The target is a bacterial YbjN domain-containing protein, and the sequence used here may represent a single domain of it. The binding site lies mainly on β-strands and an adjoining loop, where acidic side chains sit beside small and nonpolar ones. The binder is an antibody Fv.

Target sequence: MALIESTRVHRISPLDVVERMAAGNNWPFERAGEDEIGLVVTGRWTNYQVSFTWMNEIETLHLACAFDMKVPEPRLADVQKLIAMINEQMWIGHFDVWTQNGVIMFRHALVLAGGVAASGRQCEAVLATALDSCERYFPAGEA

Starting design: VH: EVQLVESGGGLVQPGKSLKLSCEASGFTFIMYYMHWVRQAPGRGLESVAYISRFGNRTKYADAVKGRFTVSRDNAKNLLFLQMNILKSEDTAMYYCARRRVGDEYWGQGTMVTVSS VL: DIQMTQSPSSLPASLGDRVTINCQASQDVSTRTNWYQQKPGKAPKLLIYYNKILMDGVPSRFSGSGSGRDSSFTISSLESEDIGSYYCQQNYEGLWTFGPGTKLEIK

Predicted starting complex, target first:
Amino acid sequence: MALIESTRVHRISPLDVVERMAAGNNWPFERAGEDEIGLVVTGRWTNYQVSFTWMNEIETLHLACAFDMKVPEPRLADVQKLIAMINEQMWIGHFDVWTQNGVIMFRHALVLAGGVAASGRQCEAVLATALDSCERYFPAGEA
Amino acid sequence: EVQLVESGGGLVQPGKSLKLSCEASGFTFIMYYMHWVRQAPGRGLESVAYISRFGNRTKYADAVKGRFTVSRDNAKNLLFLQMNILKSEDTAMYYCARRRVGDEYWGQGTMVTVSS
Amino acid sequence: DIQMTQSPSSLPASLGDRVTINCQASQDVSTRTNWYQQKPGKAPKLLIYYNKILMDGVPSRFSGSGSGRDSSFTISSLESEDIGSYYCQQNYEGLWTFGPGTKLEIK
């Protein structure tokens, strides 16, 4: 018999794991509600604004890493084509551009369904992959 | 240049409603958490409301819960505070502020006076 | 909810003095305490975030420290431009909580 449990089966919030990771790396952070933590990670030539969002209903920890640069409307279609080509080369995560605001971001979801706890190493690995991807494909912002 | 401009304040009677607006410019609005903070004359700072970047999460101070509603229109770069059932203790300067870790900016405020 | 206390409430001081303002949260807030300066008639200005990191353009005479429930803010040598009110602040899951403030005045 399958037991249907509440979406609150996690005893330790995945965001508590992210908080400990950020503190251990001396990255400034803040909790932005019960379900989100924001942090700043210094890269080679820019700071990255990173958010982890706990999506309780689907038991998923979502990472987004956004650039502080906007794509001008005339360039938007060309950037979308470039992003599609970049995403073909990626195994973890993907890039999006929000057409309304021209913001490019990396996104990835870590599914923790079934009451699976996230480890600090998992959170570090996802973040490291996000930063490596951002710096590999968008050095100094946008090419 | 970053700007946050509050508007909609004024004199209002107890029990009535008022809607504040905050217009953002000079930055990518959707990348920031937004806050309403108030300060009664001669008093300290009191947080009123918080809204997440996409508007899907909100939080309110106990003193205003059930009476005030925060919302945002990311397409128009607008933040709102709907204030219902106003009380004299709601009299204050109301500020909007944008927030990310290490990145914060406040508007100049709009005054709300609740008096019979 | 987090409650914040702050001492002293009023602090008369002379130019050149070292001044310290203390803040205590009702529960452990680790390193997430911020410090604000407010001049009369102006919006507050964030000086220090994450307990000890200075905002760009903030003079090095300002510093912060602390952990757990206790935080402090120090001006190593008071200058006339430092007069105003000072607030500690905590972000409790999106909603900010401020201390009651400290009014810093020249004797």

None of these binders has been made or assayed, and all structures and binding outcomes are computed. The prefixes H: and L: mark the heavy and light chains, and residues without a prefix belong to the target. Numbering runs sequentially along each chain.

The starting design is the first reference, and any variant that improves on the reference replaces it.

## Variant 1: H:Met31

The first change is H:Met31 to Glu, in CDR-H1, where the methionine rests against Ala66. This variant is predicted to gain affinity and becomes the reference.

The glutamate lies against Val40 and hydrogen bonds to Asn47, and the antibody shifts on the target. H:Tyr33 and H:Arg53 now reach Gly38, and H:Arg53 exchanges its salt bridge with Glu36 for a hydrogen bond to the Leu39 backbone. The gain probably reflects both the new polar contact and this reseating.

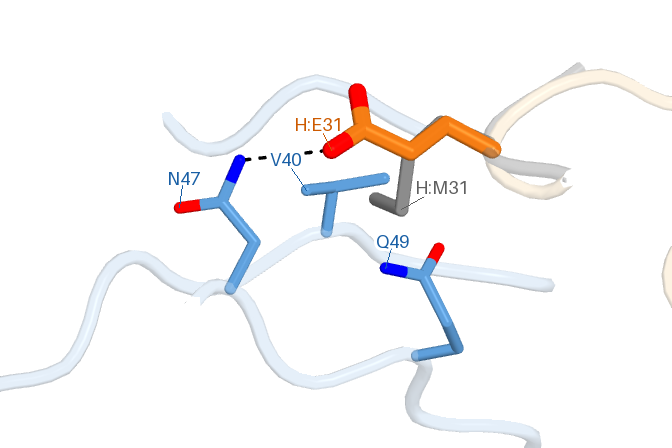
H:Met31 to Glu near Val40, Asn47 and Gln49, with the old binder laid onto the new pose, the old side chain gray, the new one orange and target residues blue. Each close-up shows one of several predicted models, with close polar atoms joined by dashes; the text goes by what most predictions agree on, which may be fewer bonds.

## Variant 2: H:Arg100

In CDR-H3, H:Arg100 touches Pro28. As a variant of the reference, H:Arg100 to Trp is predicted to be a much weaker binder.

The tryptophan settles on Gly38, the pose moves, and H:Glu31 loses Val40 and Asn47. H:Tyr33 also leaves Gly38, suggesting that the large ring competes for a surface already in use.

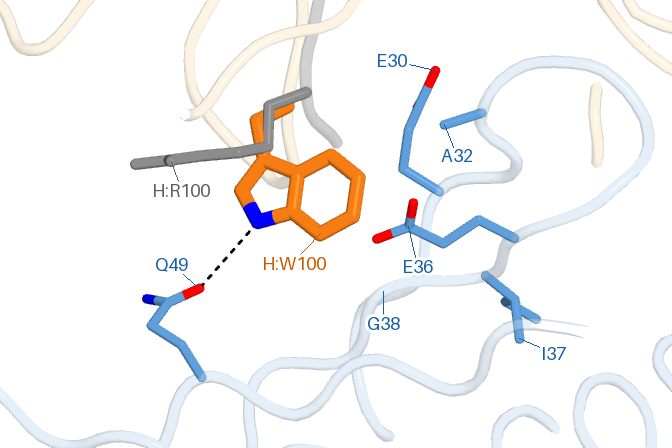
H:Arg100 to Trp near Glu30, Gly38 and Gln49, with the old binder laid onto the new pose.

## Variant 3: H:Tyr33 and H:Arg57

H:Tyr33 to Trp in CDR-H1 is paired with H:Arg57 to Ile in CDR-H2. The tyrosine covers Glu30, Ala32 and Gly38 and hydrogen bonds to Glu36, while the arginine forms salt bridges with Asp35 and Glu36. The binder carrying both changes underperforms the reference in predicted binding.

Tryptophan keeps the Glu30 and Gly38 contacts but lacks the hydrogen bond, and isoleucine touches Glu36 without balancing its charge. Either loss of polar contact could be responsible.

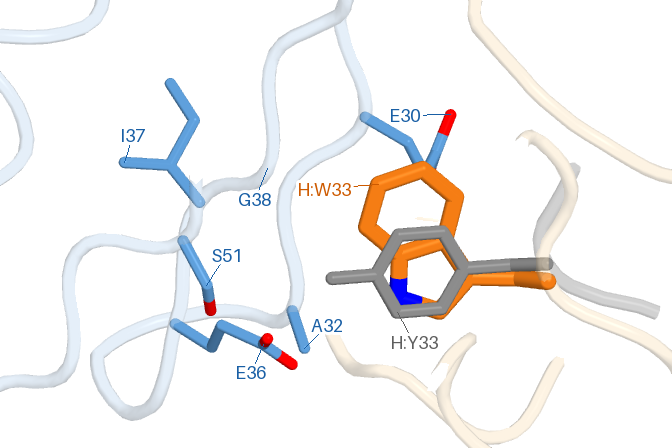
H:Tyr33 to Trp beside Glu30, Ala32, Glu36 and Gly38.

## Variant 4: H:Tyr33 and L:Arg32

H:Tyr33 to Ser replaces the same ring over Ala32 and Gly38. It comes with L:Arg32 to Tyr in CDR-L1, where the arginine pairs with Glu19 and lies near the like-charged Arg31. This variant is predicted to lose a great deal of affinity.

It cannot be placed reliably on the target. Removing the ring or the salt bridge might each be costly, but their effects are not separated.

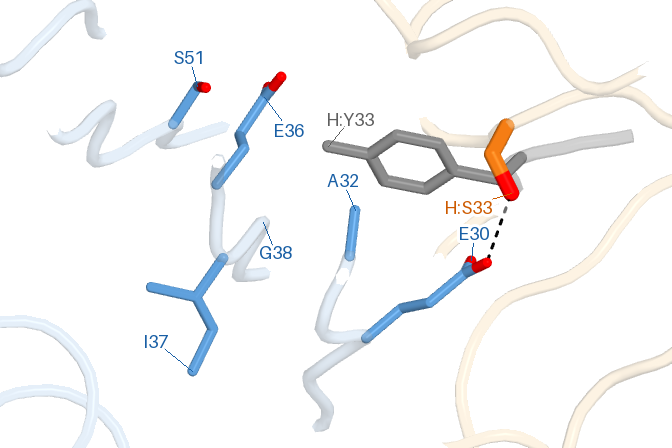
H:Tyr33 to Ser with Ala32, Glu36 and Gly38.

## Variant 5: H:Arg100 and L:Glu93

The changes are H:Arg100 to Val, next to Pro28, and L:Glu93 to Tyr in CDR-L3, where the glutamate lies against the similarly negative Glu34. The result is predicted to be a stronger binder, and both changes pass into the reference.

Valine contacts Pro28 and Phe29, while tyrosine keeps the Glu34 contact without the repulsion. New hydrogen bonds join H:His35 to Glu30 and L:Tyr92 to Asp16. Better nonpolar fit and relief of the charge conflict are both plausible, and neither change can take the credit alone.

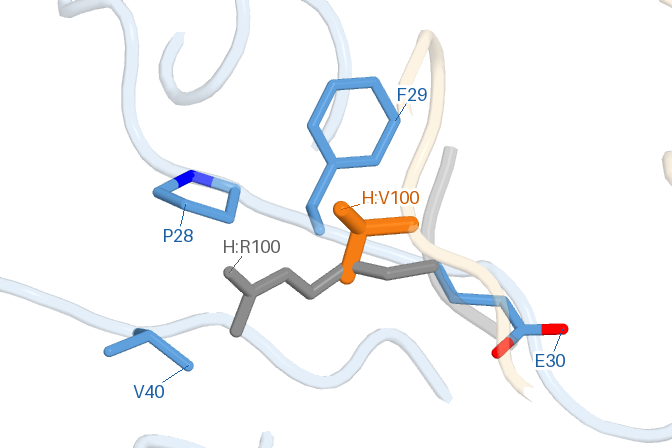
H:Arg100 to Val beside Pro28, Phe29, Glu30 and Val40.

## Variant 6: H:Ser52 and H:Gly102

H:Ser52 to Gly in CDR-H2 and H:Gly102 to Val in CDR-H3 alter residues with no persistent target contact. In modelled binding, this pair falls far short of the reference.

Neither new residue engages the target, so the contacts do not explain the loss. Adding or removing glycine may alter the shapes these loops can adopt.

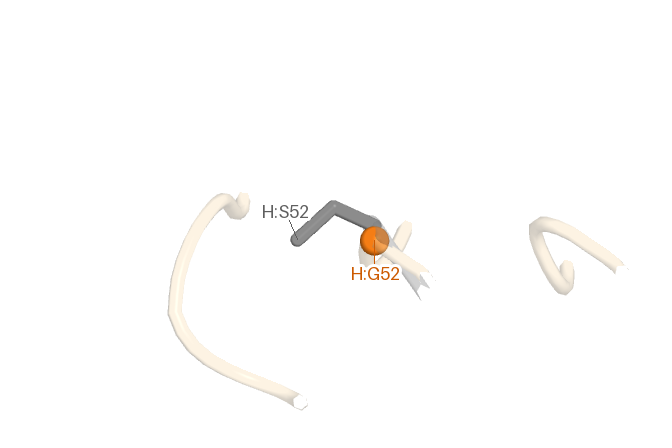
H:Ser52 to Gly, with no target residue near enough to draw.

## Variant 7: H:Arg57 and L:Tyr92

H:Arg57 to Asp changes the partner of Asp35 and Glu36. L:Tyr92 to His changes a CDR-L3 residue that lies against Asp16 and Arg31, hydrogen bonding to both. The variant suffers a large loss of predicted affinity.

No dependable pose emerges. A negative charge facing the acidic pair is a likely cause, although this variant alone cannot apportion the loss.

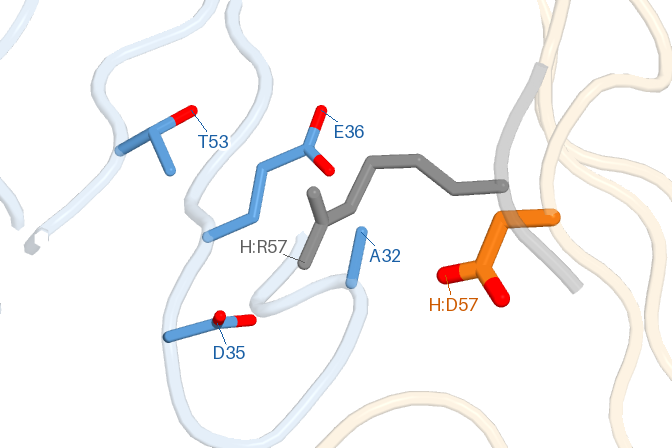
H:Arg57 to Asp with Ala32, Asp35, Glu36 and Thr53.

## Variant 8: H:Arg57

H:Arg57 to Asp is now made alone, again replacing the arginine that bridges Asp35 and Glu36. This variant is expected to be a far weaker binder than the reference.

Its placement is also uncertain. The charge reversal is thus sufficient for a large loss, probably because attraction becomes repulsion.

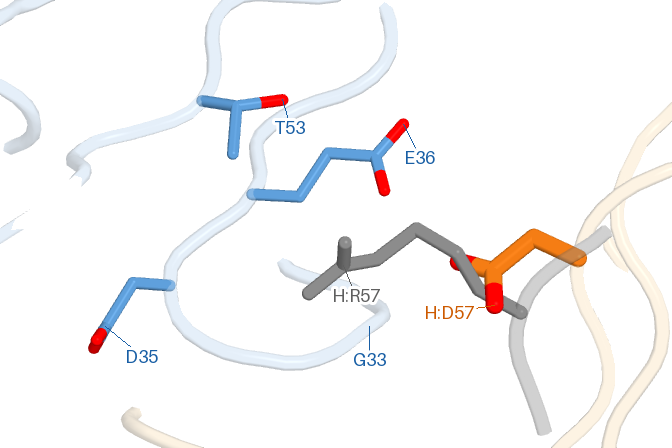
H:Arg57 to Asp with Gly33, Asp35, Glu36 and Thr53.

## Variant 9: L:Tyr92

L:Tyr92 to Leu replaces the ring that meets Asp16 and Arg31. The binder carrying it roughly matches the reference in predicted binding, and the tyrosine is retained.

Leucine only grazes Arg31, Gly33 and Glu34, and the hydrogen bonds from L:Gly94 to Gly33 and L:Trp96 to Glu30 disappear. These contacts apparently add little net benefit, perhaps because polar groups can bond to water instead.

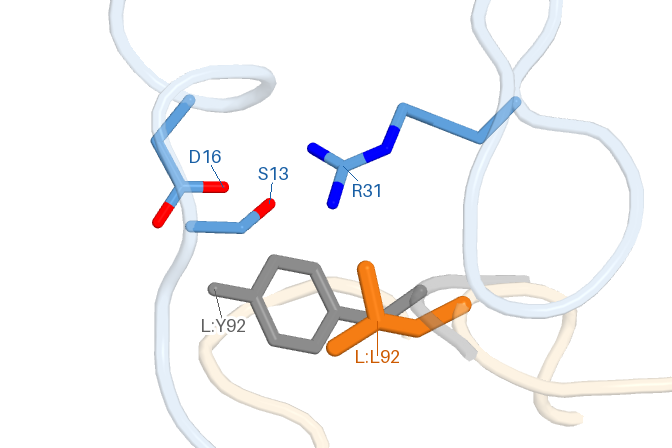
L:Tyr92 to Leu near Ser13, Asp16 and Arg31.

## Variant 10: H:Val100 and L:Tyr92

H:Val100 to Trp, at the contact with Pro28 and Phe29, is combined with L:Tyr92 to His, at the contact with Asp16 and Arg31. The variant's computed affinity drops sharply.

Tryptophan moves to Glu30 and Gly38 and hydrogen bonds to Gln49, while histidine makes no lasting contact. The resemblance to variant 2 suggests that tryptophan fits poorly here, though histidine may contribute.

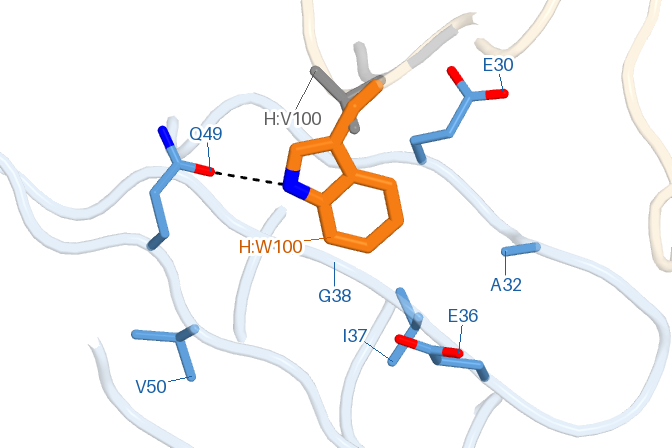
H:Val100 to Trp near Glu30, Gly38 and Gln49, with the old binder laid onto the new pose.

## Variant 11: H:Tyr33

In the current reference, H:Tyr33 covers Ala32 and Gly38 and hydrogen bonds to Glu36. H:Tyr33 to Lys is predicted to give a much weaker binder.

The model finds no reliable binding arrangement. Positive charge alone seems insufficient, even near acidic residues, perhaps because a flexible chain cannot cover this flat patch as a ring does.

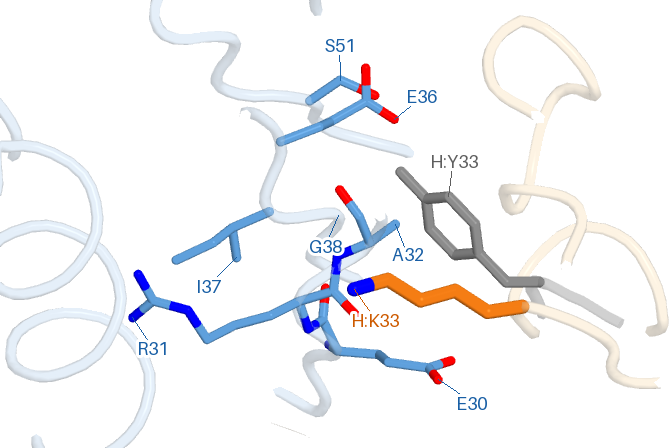
H:Tyr33 to Lys near Ala32, Glu36 and Gly38, with the variant laid onto the reference pose.

## Variant 12: H:Glu31

H:Glu31 to Leu replaces the residue that touches Val40 and hydrogen bonds to Asn47. This binder greatly underperforms the reference in modelled binding.

Leucine lies against Gln49 and the pose shifts, taking H:Arg53 away from Gly38 and the Leu39 backbone. New CDR-H1 contacts do not compensate. Since methionine and leucine both trail glutamate, the Asn47 bond may help set the antibody's orientation.

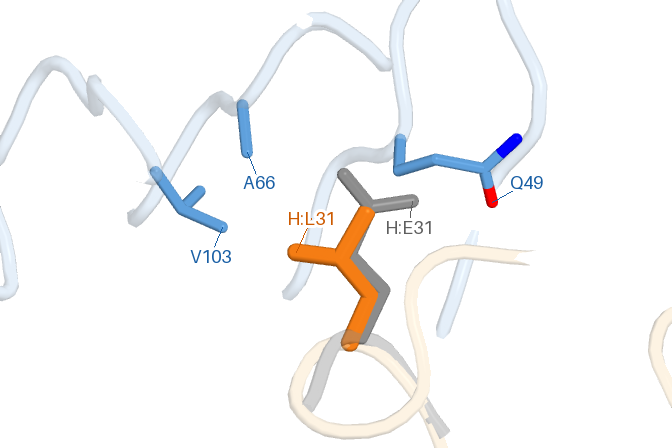
H:Glu31 to Leu near Gln49, Ala66 and Val103, with the old binder laid onto the new pose.

## Variant 13: L:Asn91 and L:Gly94

L:Asn91 to Ser and L:Gly94 to Leu both lie in CDR-L3. The asparagine brushes Arg31, and the glycine shares a backbone hydrogen bond with Gly33. The variant is predicted to lose much of its affinity.

Its pose is too uncertain to assign contacts. Leucine might obstruct the close approach of the backbones, or serine might unsettle the loop.

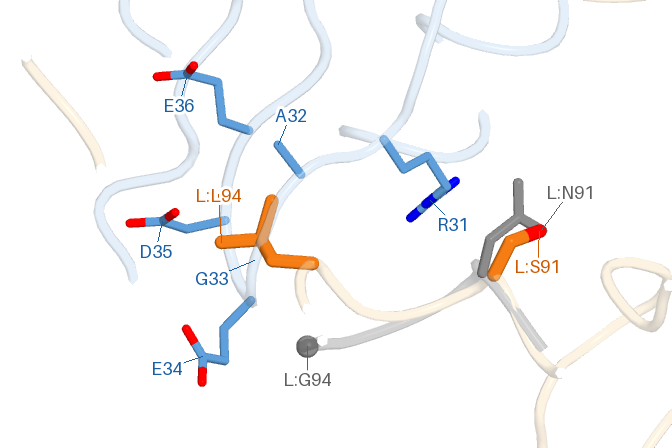
L:Gly94 to Leu and L:Asn91 to Ser near Arg31, Gly33 and Glu34, with the variant laid onto the reference pose.

## Variant 14: H:Arg57

H:Arg57 to Tyr revisits the salt bridges with Asp35 and Glu36. As a variant of the reference, it is computed to be a weaker binder.

Tyrosine hydrogen bonds to Asp35, but the salt bridges are gone and H:Tyr50 loses Gly33. The penalty is smaller than with aspartate, consistent with a preference for positive over neutral, and neutral over negative.

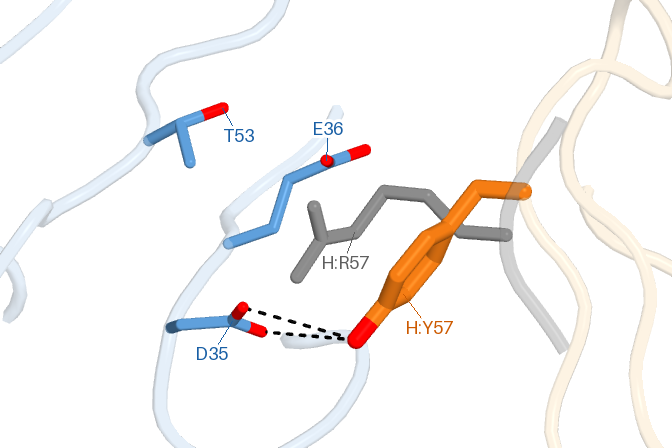
H:Arg57 to Tyr beside Asp35, Glu36 and Thr53.

## Variant 15: H:Tyr33

H:Tyr33 to Asp replaces the ring that spans Ala32 and Gly38 and bonds to Glu36. The binder carrying it is predicted to bind far less well than the reference.

Aspartate scarcely reaches Glu30 and Ala32, and H:His35 and H:Tyr50 lose their hydrogen bonds to the target. It is probably both too short and unfavorably charged for this patch.

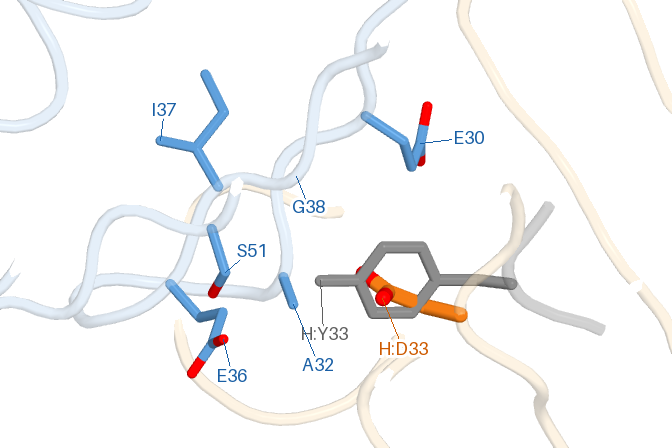
H:Tyr33 to Asp near Glu30, Ala32, Glu36 and Gly38.

## Variant 16: H:Val101

In CDR-H3, H:Val101 rests on Phe29, and their backbones share a hydrogen bond. The H:Val101 to Tyr variant keeps about the same predicted affinity and is not carried forward.

Tyrosine preserves both interactions. Backbone pairing can accommodate different side chains, which may explain the tolerance.

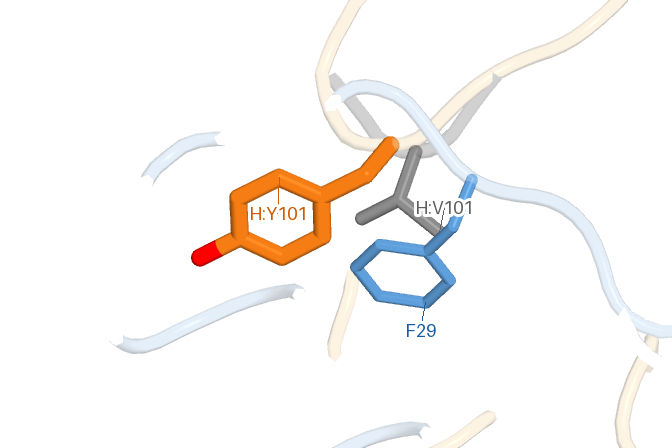
H:Val101 to Tyr beside Phe29.

## The resulting design

The best design is variant 5, which carries H:Met31 to Glu, H:Arg100 to Val and L:Glu93 to Tyr. It is predicted to bind far better than the starting design, with a confidently modelled interface.

Final design: VH: EVQLVESGGGLVQPGKSLKLSCEASGFTFIEYYMHWVRQAPGRGLESVAYISRFGNRTKYADAVKGRFTVSRDNAKNLLFLQMNILKSEDTAMYYCARRVVGDEYWGQGTMVTVSS VL: DIQMTQSPSSLPASLGDRVTINCQASQDVSTRTNWYQQKPGKAPKLLIYYNKILMDGVPSRFSGSGSGRDSSFTISSLESEDIGSYYCQQNYYGLWTFGPGTKLEIK

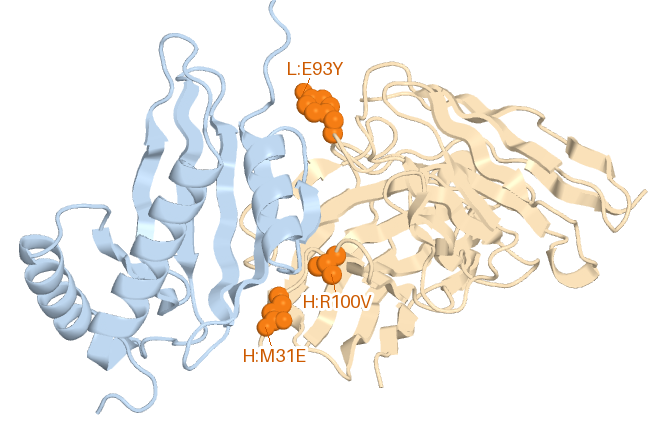
The whole final complex, with the target pale blue, the binder pale orange and side chains that differ from the start as orange spheres.

## What the target asks of a binder

The predictions favor an interface anchored by the heavy chain: a tyrosine at H:33 that covers Ala32 and Gly38 and bonds to Glu36, a positive arginine at H:57 facing Asp35 and Glu36, and a glutamate at H:31 that bonds to Asn47. They also favor, as a pair, a compact nonpolar residue at H:100 against Pro28 and Phe29 and an uncharged one at L:93 beside Glu34. H:Arg53 and H:Phe54 on the strands and H:Lys59 at Glu34 add contacts, but their importance is untested.

Predicted binding tolerates leucine at L:92 and tyrosine at H:101. It suffers from lost or reversed charge at H:57, short or charged residues at H:33, nonpolar residues at H:31 and tryptophan at H:100. H:Ser52, H:Gly102, L:Arg32, L:Asn91 and L:Gly94 are safest left alone, although the evidence for each comes only from paired changes.